Antibody Fv variants against an archaeal DUF1805 domain-containing protein

The surface that the binder covered on this archaeal DUF1805 domain-containing protein was formed by helices near the C-terminus and their neighbouring loops and strands. It mixed nonpolar side chains with lysines, aspartates and small polar residues. All structures here were computed rather than measured, and every statement about binding came from a predicted score for the interface.

Target sequence: MKTQTISLEKGKVTGYCIDLGKAPLLIIQAKKGYVMCGYLNMNAANKIGDIAGKVTGVKTFDEMLNAGVVEVSENAKLTGLTQGMNVKDFLNVLL

Starting Fv: VH: QVQLVQSGAEVKKPGASVKVSCKASGYPFTTGDMNWVRQAPRQGLEWMGMIDLSDGTTRYAQKFKDRVTMTRDTSTSTVYMELSSLRSEDTAVYYCARPFADTKTLELKYYWGQGTLVTVSS VL: DIVMTQTPLSLSVTPGQPASISCRSSESVLLSGGFNILYWYLHKPGQPPQLLIYLGSNRASGVPDRFSGSGSGTDFTLKISRVEAEDVGVYYCMQNLKGRMTFGGGTKVEIK

A model of the two together, with the target as the first chain:
């Protein structure tokens, strides 16, 4: 498992990467929530009550940080986070 | 800048309907939720319901579900709240409100319209 | 729905003195990651509600630093360190967990 500390405008977030062979499992975690890759289940995030965004088609932390969020959890939506946000901005408001 | 501008005050008779508009600007209209909240004279704030701006799905408070309809028009960036079978106790100021992640200030905010007074009297 | 209980119902405060308002929810409004879907508003006649505190403890831009929010889970407090004339109005706590917004009953703050 690779772990990387990533500096954003409002603080630091932690990236986690697991190589699964065909595509990596990627998560970037802030204090209040996270962005996840397409391997992870948004329905599960919603049941737990997480603030989460999902991206697809990314293979590195840099690709993920420059991607747009394609889906948000219910609690993310309730705070004003929306699909289409840049991942950096999404994570910055969660620090 | 995010702005929510509501239609003007209305006077209605009991049994009529009212349709209040809330025009949004300064953000992509089809993201997030729009809520409607009212305050009757000398009373607290009361949630009426919400509409998901992305797909038009609605959720209404139990008290209003038989009388309220919320719709959106994406071409004009406008949300509507219609309350039917008006009674004198529906006299209130009606507000639209939405959460918004402000990417300039990096804050999780709530924006409110200016309010629309609806007076129901015989 | 989550019931929000706000105390006191009213405060009469000498200018320059502190004020404290309590809000209790019937269920926890705490999210994973450690912040709460809880807001504090000041509502003055003829104006829309003014946001003071978002997500439990964060002061909104333009709100004076004499306002502070604290608490977690079910118990929350709004403090005004020195009440000024412009602070008169009705204060509300609000939660929006699960997309069903509910408000406290309000606390009217007046100057003595």

HC and LC mark the binder's heavy and light chains, and numbering is sequential along each chain. In the starting model, CDR-H3 lay across target L78 to L81, M85, D89, N92, V93 and K10. HC T31 rested on target T82, while HC D33 and HC D52 met target K77. CDR-L1 covered target K32, D50, I51, N75 and L94. Each variant was made from the best design so far and compared with it, and a replacement was carried forward only where stated.

LC F35R scored below the starting design. The phenylalanine in CDR-L1 had lain against target K32, I51 and L94, whereas the arginine variant could not be placed reliably. A positive charge was probably a poor match for nonpolar side chains flanked by a lysine.

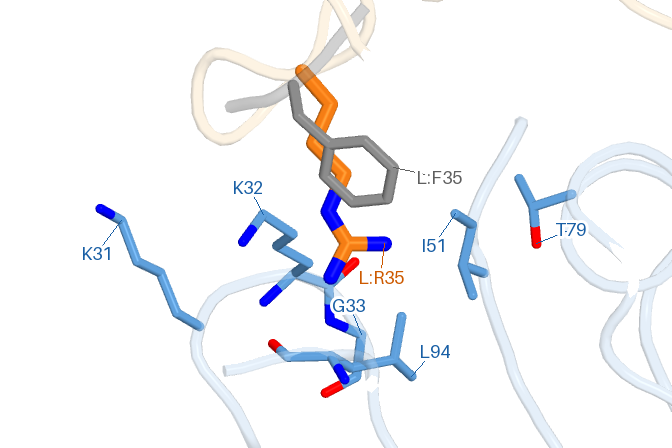
LC F35R laid onto the earlier design's pose, with the old side chain gray, the new one orange and target residues, including K32, I51 and L94, blue. Here and below, any dashes link polar atoms that lie close in one sampled model; some don't hold up in repeat predictions, and the text doesn't count them.

HC A101L was predicted to improve binding and was carried forward. The alanine in CDR-H3 had touched target L81 and M85 and formed a backbone-to-backbone hydrogen bond with target G80. Leucine sat against G80 and M85, and the hydrogen bond was no longer seen. Its larger nonpolar side chain may have covered this patch more fully.

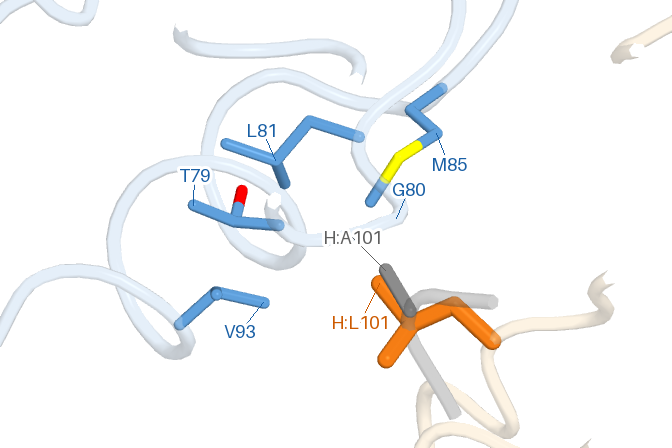
HC A101L with target G80, L81 and M85.

HC L106M was inferior by the score. This CDR-H3 leucine had contacted target N92 and V93, and methionine kept both while also reaching target D89. The wider reach brought no benefit, perhaps because a flexible nonpolar chain gains little beside a carboxylate.

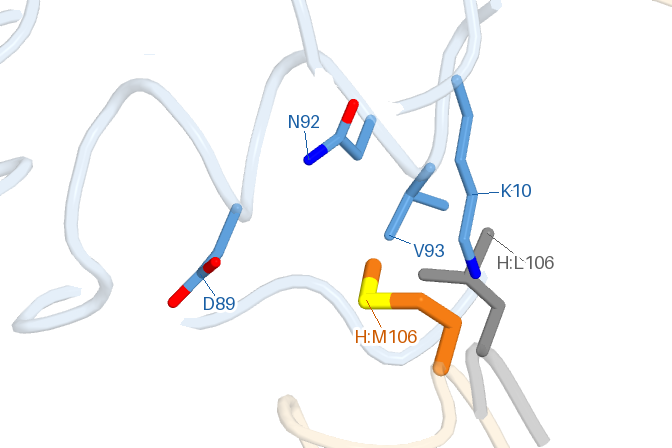
HC L106M with target K10, D89, N92 and V93.

LC I37W scored far below the best design so far. Isoleucine at this CDR-L1 position had made a nonpolar contact with target L78. With tryptophan the model gave no dependable arrangement of the complex, and a plausible reading was that the indole ring needed more room than the site offered.

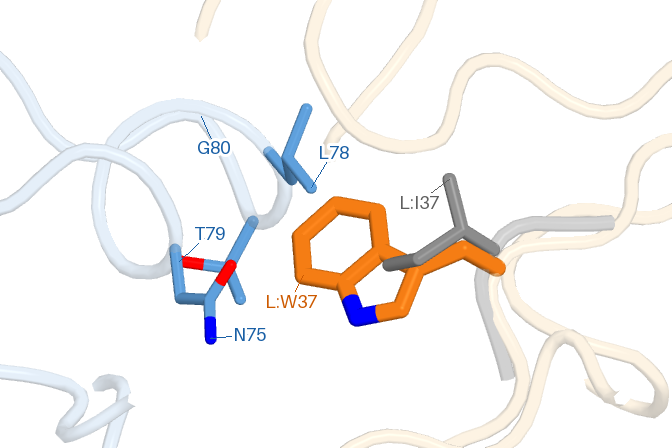
LC I37W laid onto the earlier design's pose, with target N75, L78, T79 and G80.

HC D52F was predicted to impair binding greatly. The CDR-H2 aspartate only grazed target K77 in the best design so far, although the pair had formed a salt bridge in the starting model. The variant's placement was uncertain. Exchanging a complementary charge for a bulky ring beside the lysine was a likely cause of the decline.

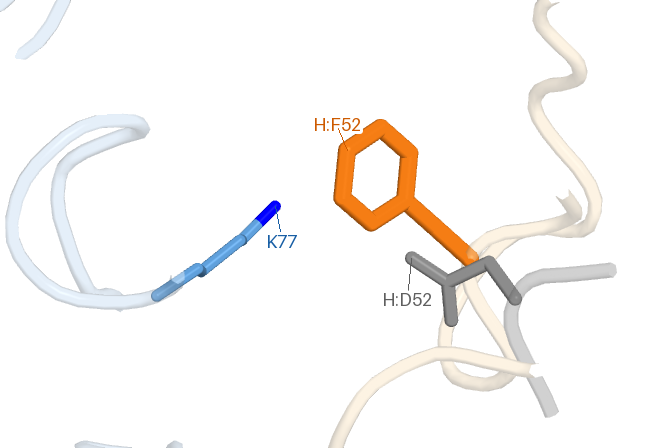
HC D52F with target K77.

HC E107L, in CDR-H3, was far inferior by the score. The glutamate had no consistent contact with the target, and the leucine variant had no trustworthy pose, so contacts did not explain the result. The glutamate may have helped maintain the loop's shape or charge.

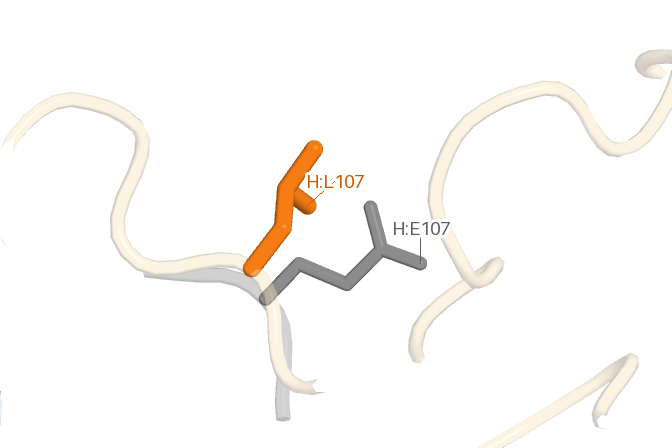
HC E107L, with no target residue close enough to be drawn.

LC N96G scored about level with the best design so far and was not kept. Asparagine and glycine alike only brushed target L78 from CDR-L3. Elsewhere, LC L31 gained contact with target I51. The asparagine side chain appeared to contribute little.

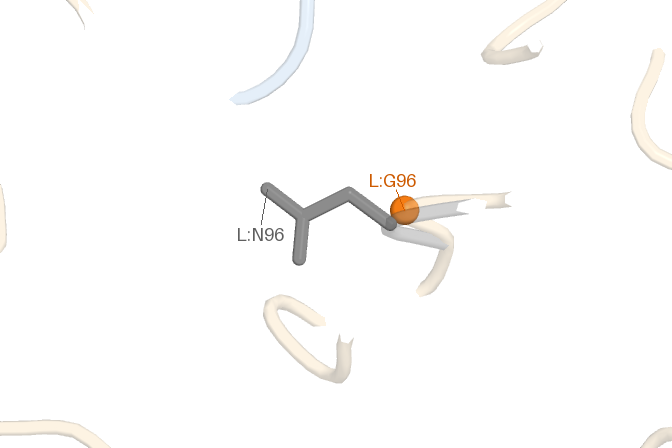
LC N96G, with no target residue close enough to be drawn.

HC L101F scored far below the leucine design. Leucine had fitted against target G80 and M85, but the phenylalanine variant could not be positioned with confidence. Since both residues are nonpolar, the size or rigid shape of the ring was the more likely difficulty.

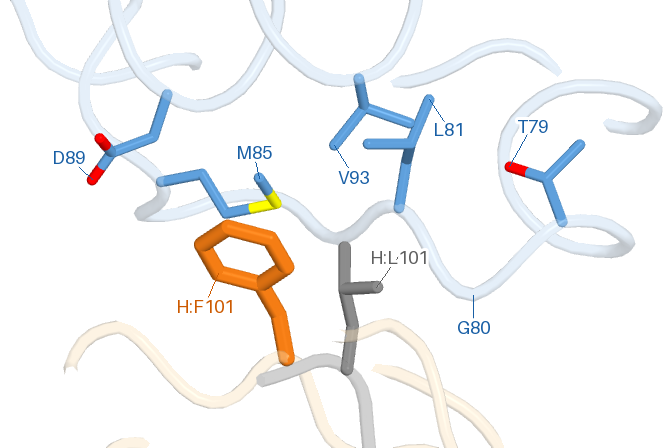
HC L101F with target G80, L81, M85 and D89.

LC F35L was predicted to impair binding severely. In the best design so far, the ring contacted target K32, I51, T79 and L94, and replacing it left the pose unresolved. Nonpolar character alone thus seemed insufficient, possibly because leucine lacks the broad, flat face needed to span these residues.

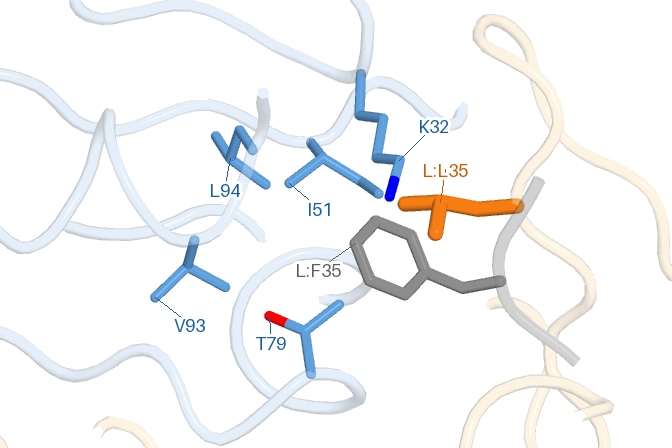
LC F35L with target K32, I51, T79 and L94.

HC L101V was inferior by the score. Valine kept the contact with target M85 but lost that with G80, while HC L108 gained contacts with target L81 and V93. Taken with alanine and phenylalanine, this suggested that leucine was long enough to fill the site without crowding it.

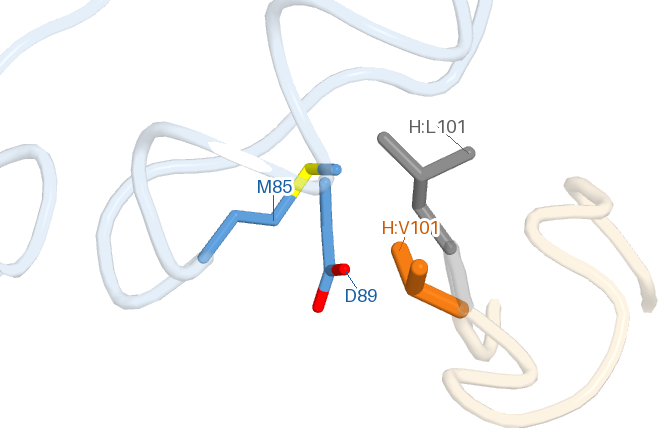
HC L101V with target M85 and D89, the old binder laid onto the new pose.

LC G33R scored far below the best design so far. The CDR-L1 glycine had made only glancing contact with target K32, and no reliable pose emerged for arginine. Added bulk, a positive charge near the lysine, or loss of glycine's backbone freedom could each have contributed.

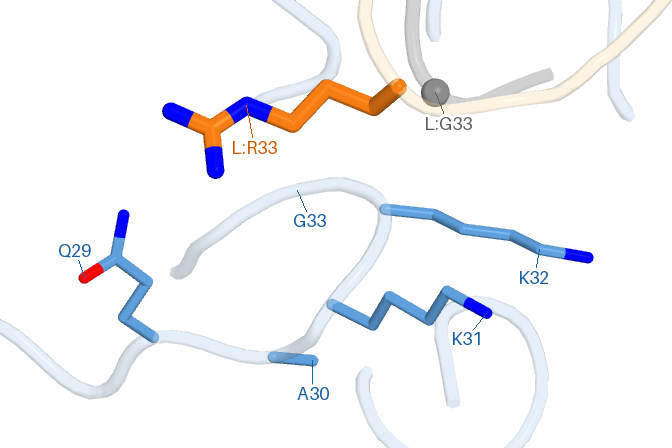
LC G33R with target Q29, K31 and K32.

LC F35E was far inferior by the score. It removed the ring that lay on target K32, I51, T79 and L94, and the modelled complex became uncertain. Glutamate could in principle pair with K32, but placing a charge against I51 and L94 probably cost more than such a pair could return.

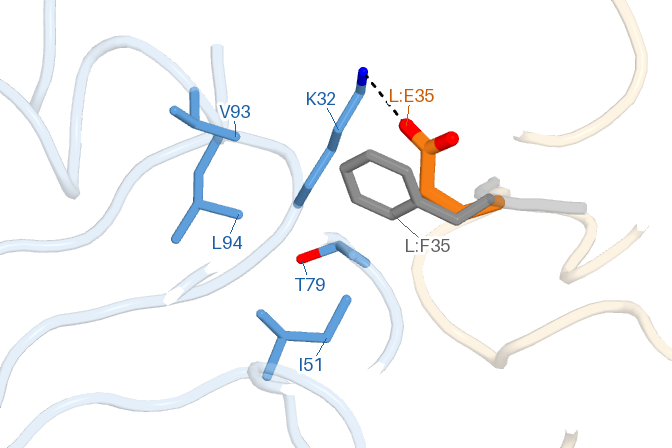
LC F35E with target K32, I51, T79 and L94.

LC G34F was superior by the score and joined HC A101L in the best design so far. The CDR-L1 glycine had no persistent target contact, whereas phenylalanine lay against target K31 and K32. LC L31 also gained contact with target I51. Lysine has a long hydrocarbon stem beneath its charge, and these stems probably gave the ring a surface to rest on.

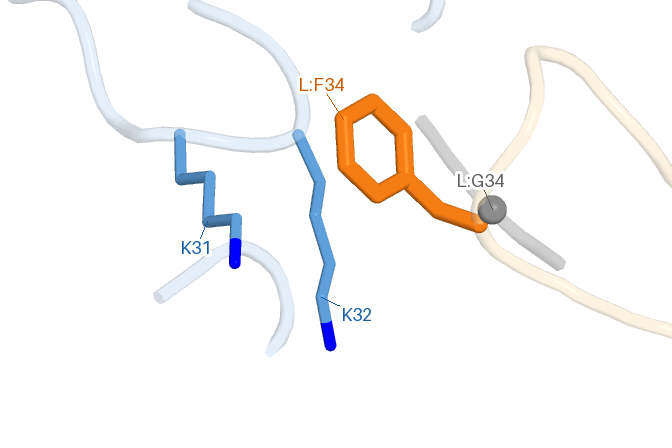
LC G34F with target K31 and K32.

LC L97D was predicted to impair binding. Both residues made only marginal contact with target L78 from CDR-L3, but in the variant HC T103 lost target D89 and LC L31 lost target I51. A charge near the nonpolar L78 may have shifted the way the Fv sat.

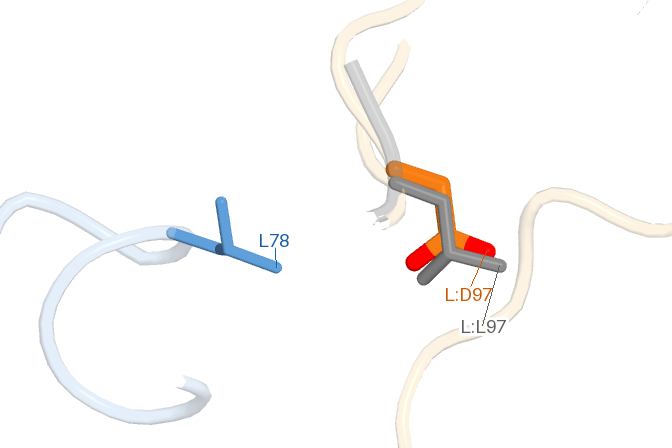
LC L97D with target L78.

LC G99A, also in CDR-L3, scored far below the best design so far. Alanine, like glycine, scarcely reached target L78, and the contact with target D89 passed from HC T103 to HC L106. These modest changes did not explain so large a decline.

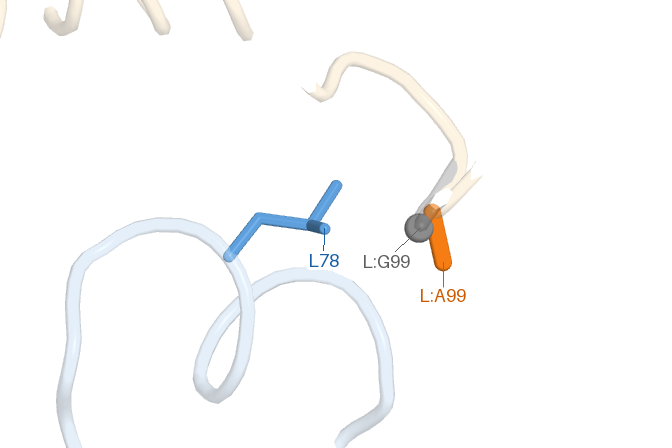
LC G99A with target L78.

LC S32N scored above the best design so far and was carried forward. In that design the CDR-L1 serine had only skimmed target G49, I51 and N75. Asparagine formed a hydrogen bond to the backbone of G49, which its longer amide side chain was presumably better able to reach.

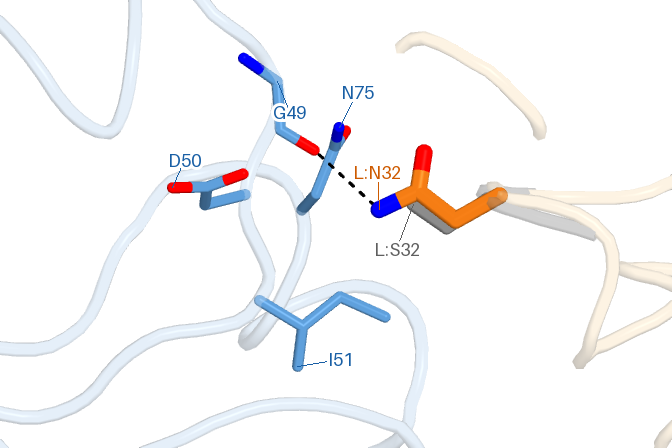
LC S32N with target G49, D50, I51 and N75.

LC G99L left predicted binding about unchanged and was not kept. Leucine contacted target E74, K77 and L78, where glycine had hardly met L78, so additional contact did not ensure a gain. The result also argued against simple crowding as the reason for alanine's decline, although alanine had been tested without LC S32N.

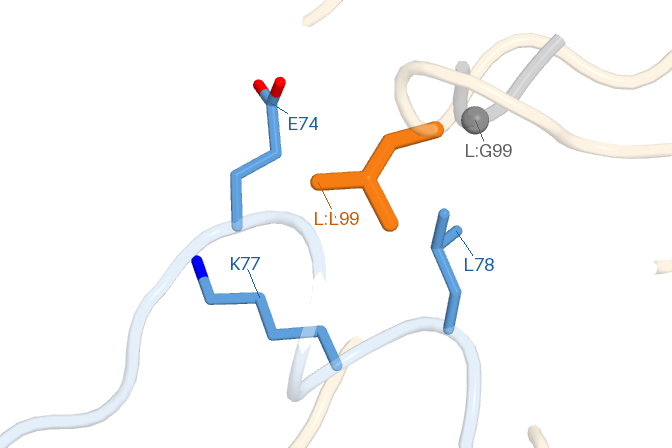
LC G99L with target E74, K77 and L78.

LC F35T was far inferior by the score. Phenylalanine had covered target K32, I51, T79 and L94, whereas threonine kept only faint contact with K32 and T79. The short polar side chain apparently could not reach the nonpolar patch. As with arginine, leucine and glutamate, loss of the aromatic surface was the likely cause.

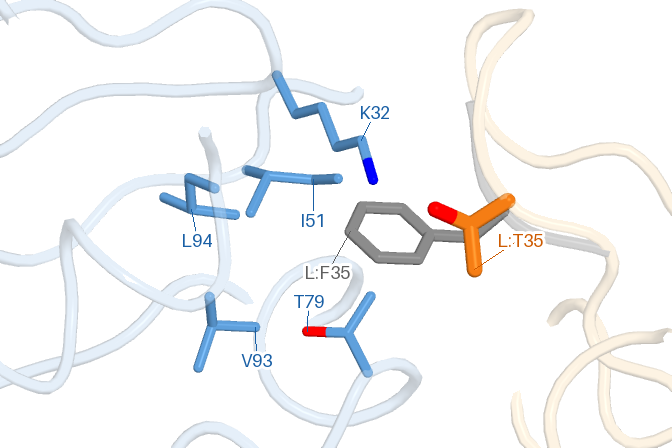
LC F35T with target K32, I51, T79 and L94.

The best design overall was HC A101L + LC G34F + LC S32N. It scored far above the starting design, and its interface was predicted with confidence.

Final Fv: VH: QVQLVQSGAEVKKPGASVKVSCKASGYPFTTGDMNWVRQAPRQGLEWMGMIDLSDGTTRYAQKFKDRVTMTRDTSTSTVYMELSSLRSEDTAVYYCARPFLDTKTLELKYYWGQGTLVTVSS VL: DIVMTQTPLSLSVTPGQPASISCRSSESVLLNGFFNILYWYLHKPGQPPQLLIYLGSNRASGVPDRFSGSGSGTDFTLKISRVEAEDVGVYYCMQNLKGRMTFGGGTKVEIK

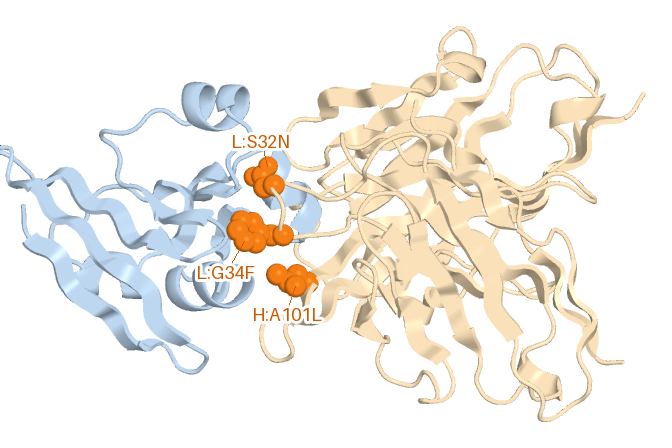
The whole final complex, with the target pale blue, the binder pale orange and the side chains that differ from the start as orange spheres.

Against this target, the predictions favored closely fitted nonpolar side chains in CDR-H3 and CDR-L1. These were leucine at HC 101 against target G80, L81 and M85, leucine at HC 106 near target N92, and isoleucine at LC 37 against target L78. Phenylalanine was preferred both at LC 35, over target K32, I51, T79 and L94, and at LC 34, beside target K31 and K32. The favored polar partners were asparagine at LC 32 for the target G49 backbone and aspartate at HC 52 for target K77.

The predictions disfavored bulky rings at HC 52, HC 101 and LC 37, shorter side chains at HC 101, methionine at HC 106, and the charges tried at LC 33, LC 35 and LC 97. They also favored retaining HC E107 and avoiding alanine at LC 99, even though those residues made little or no contact with the target.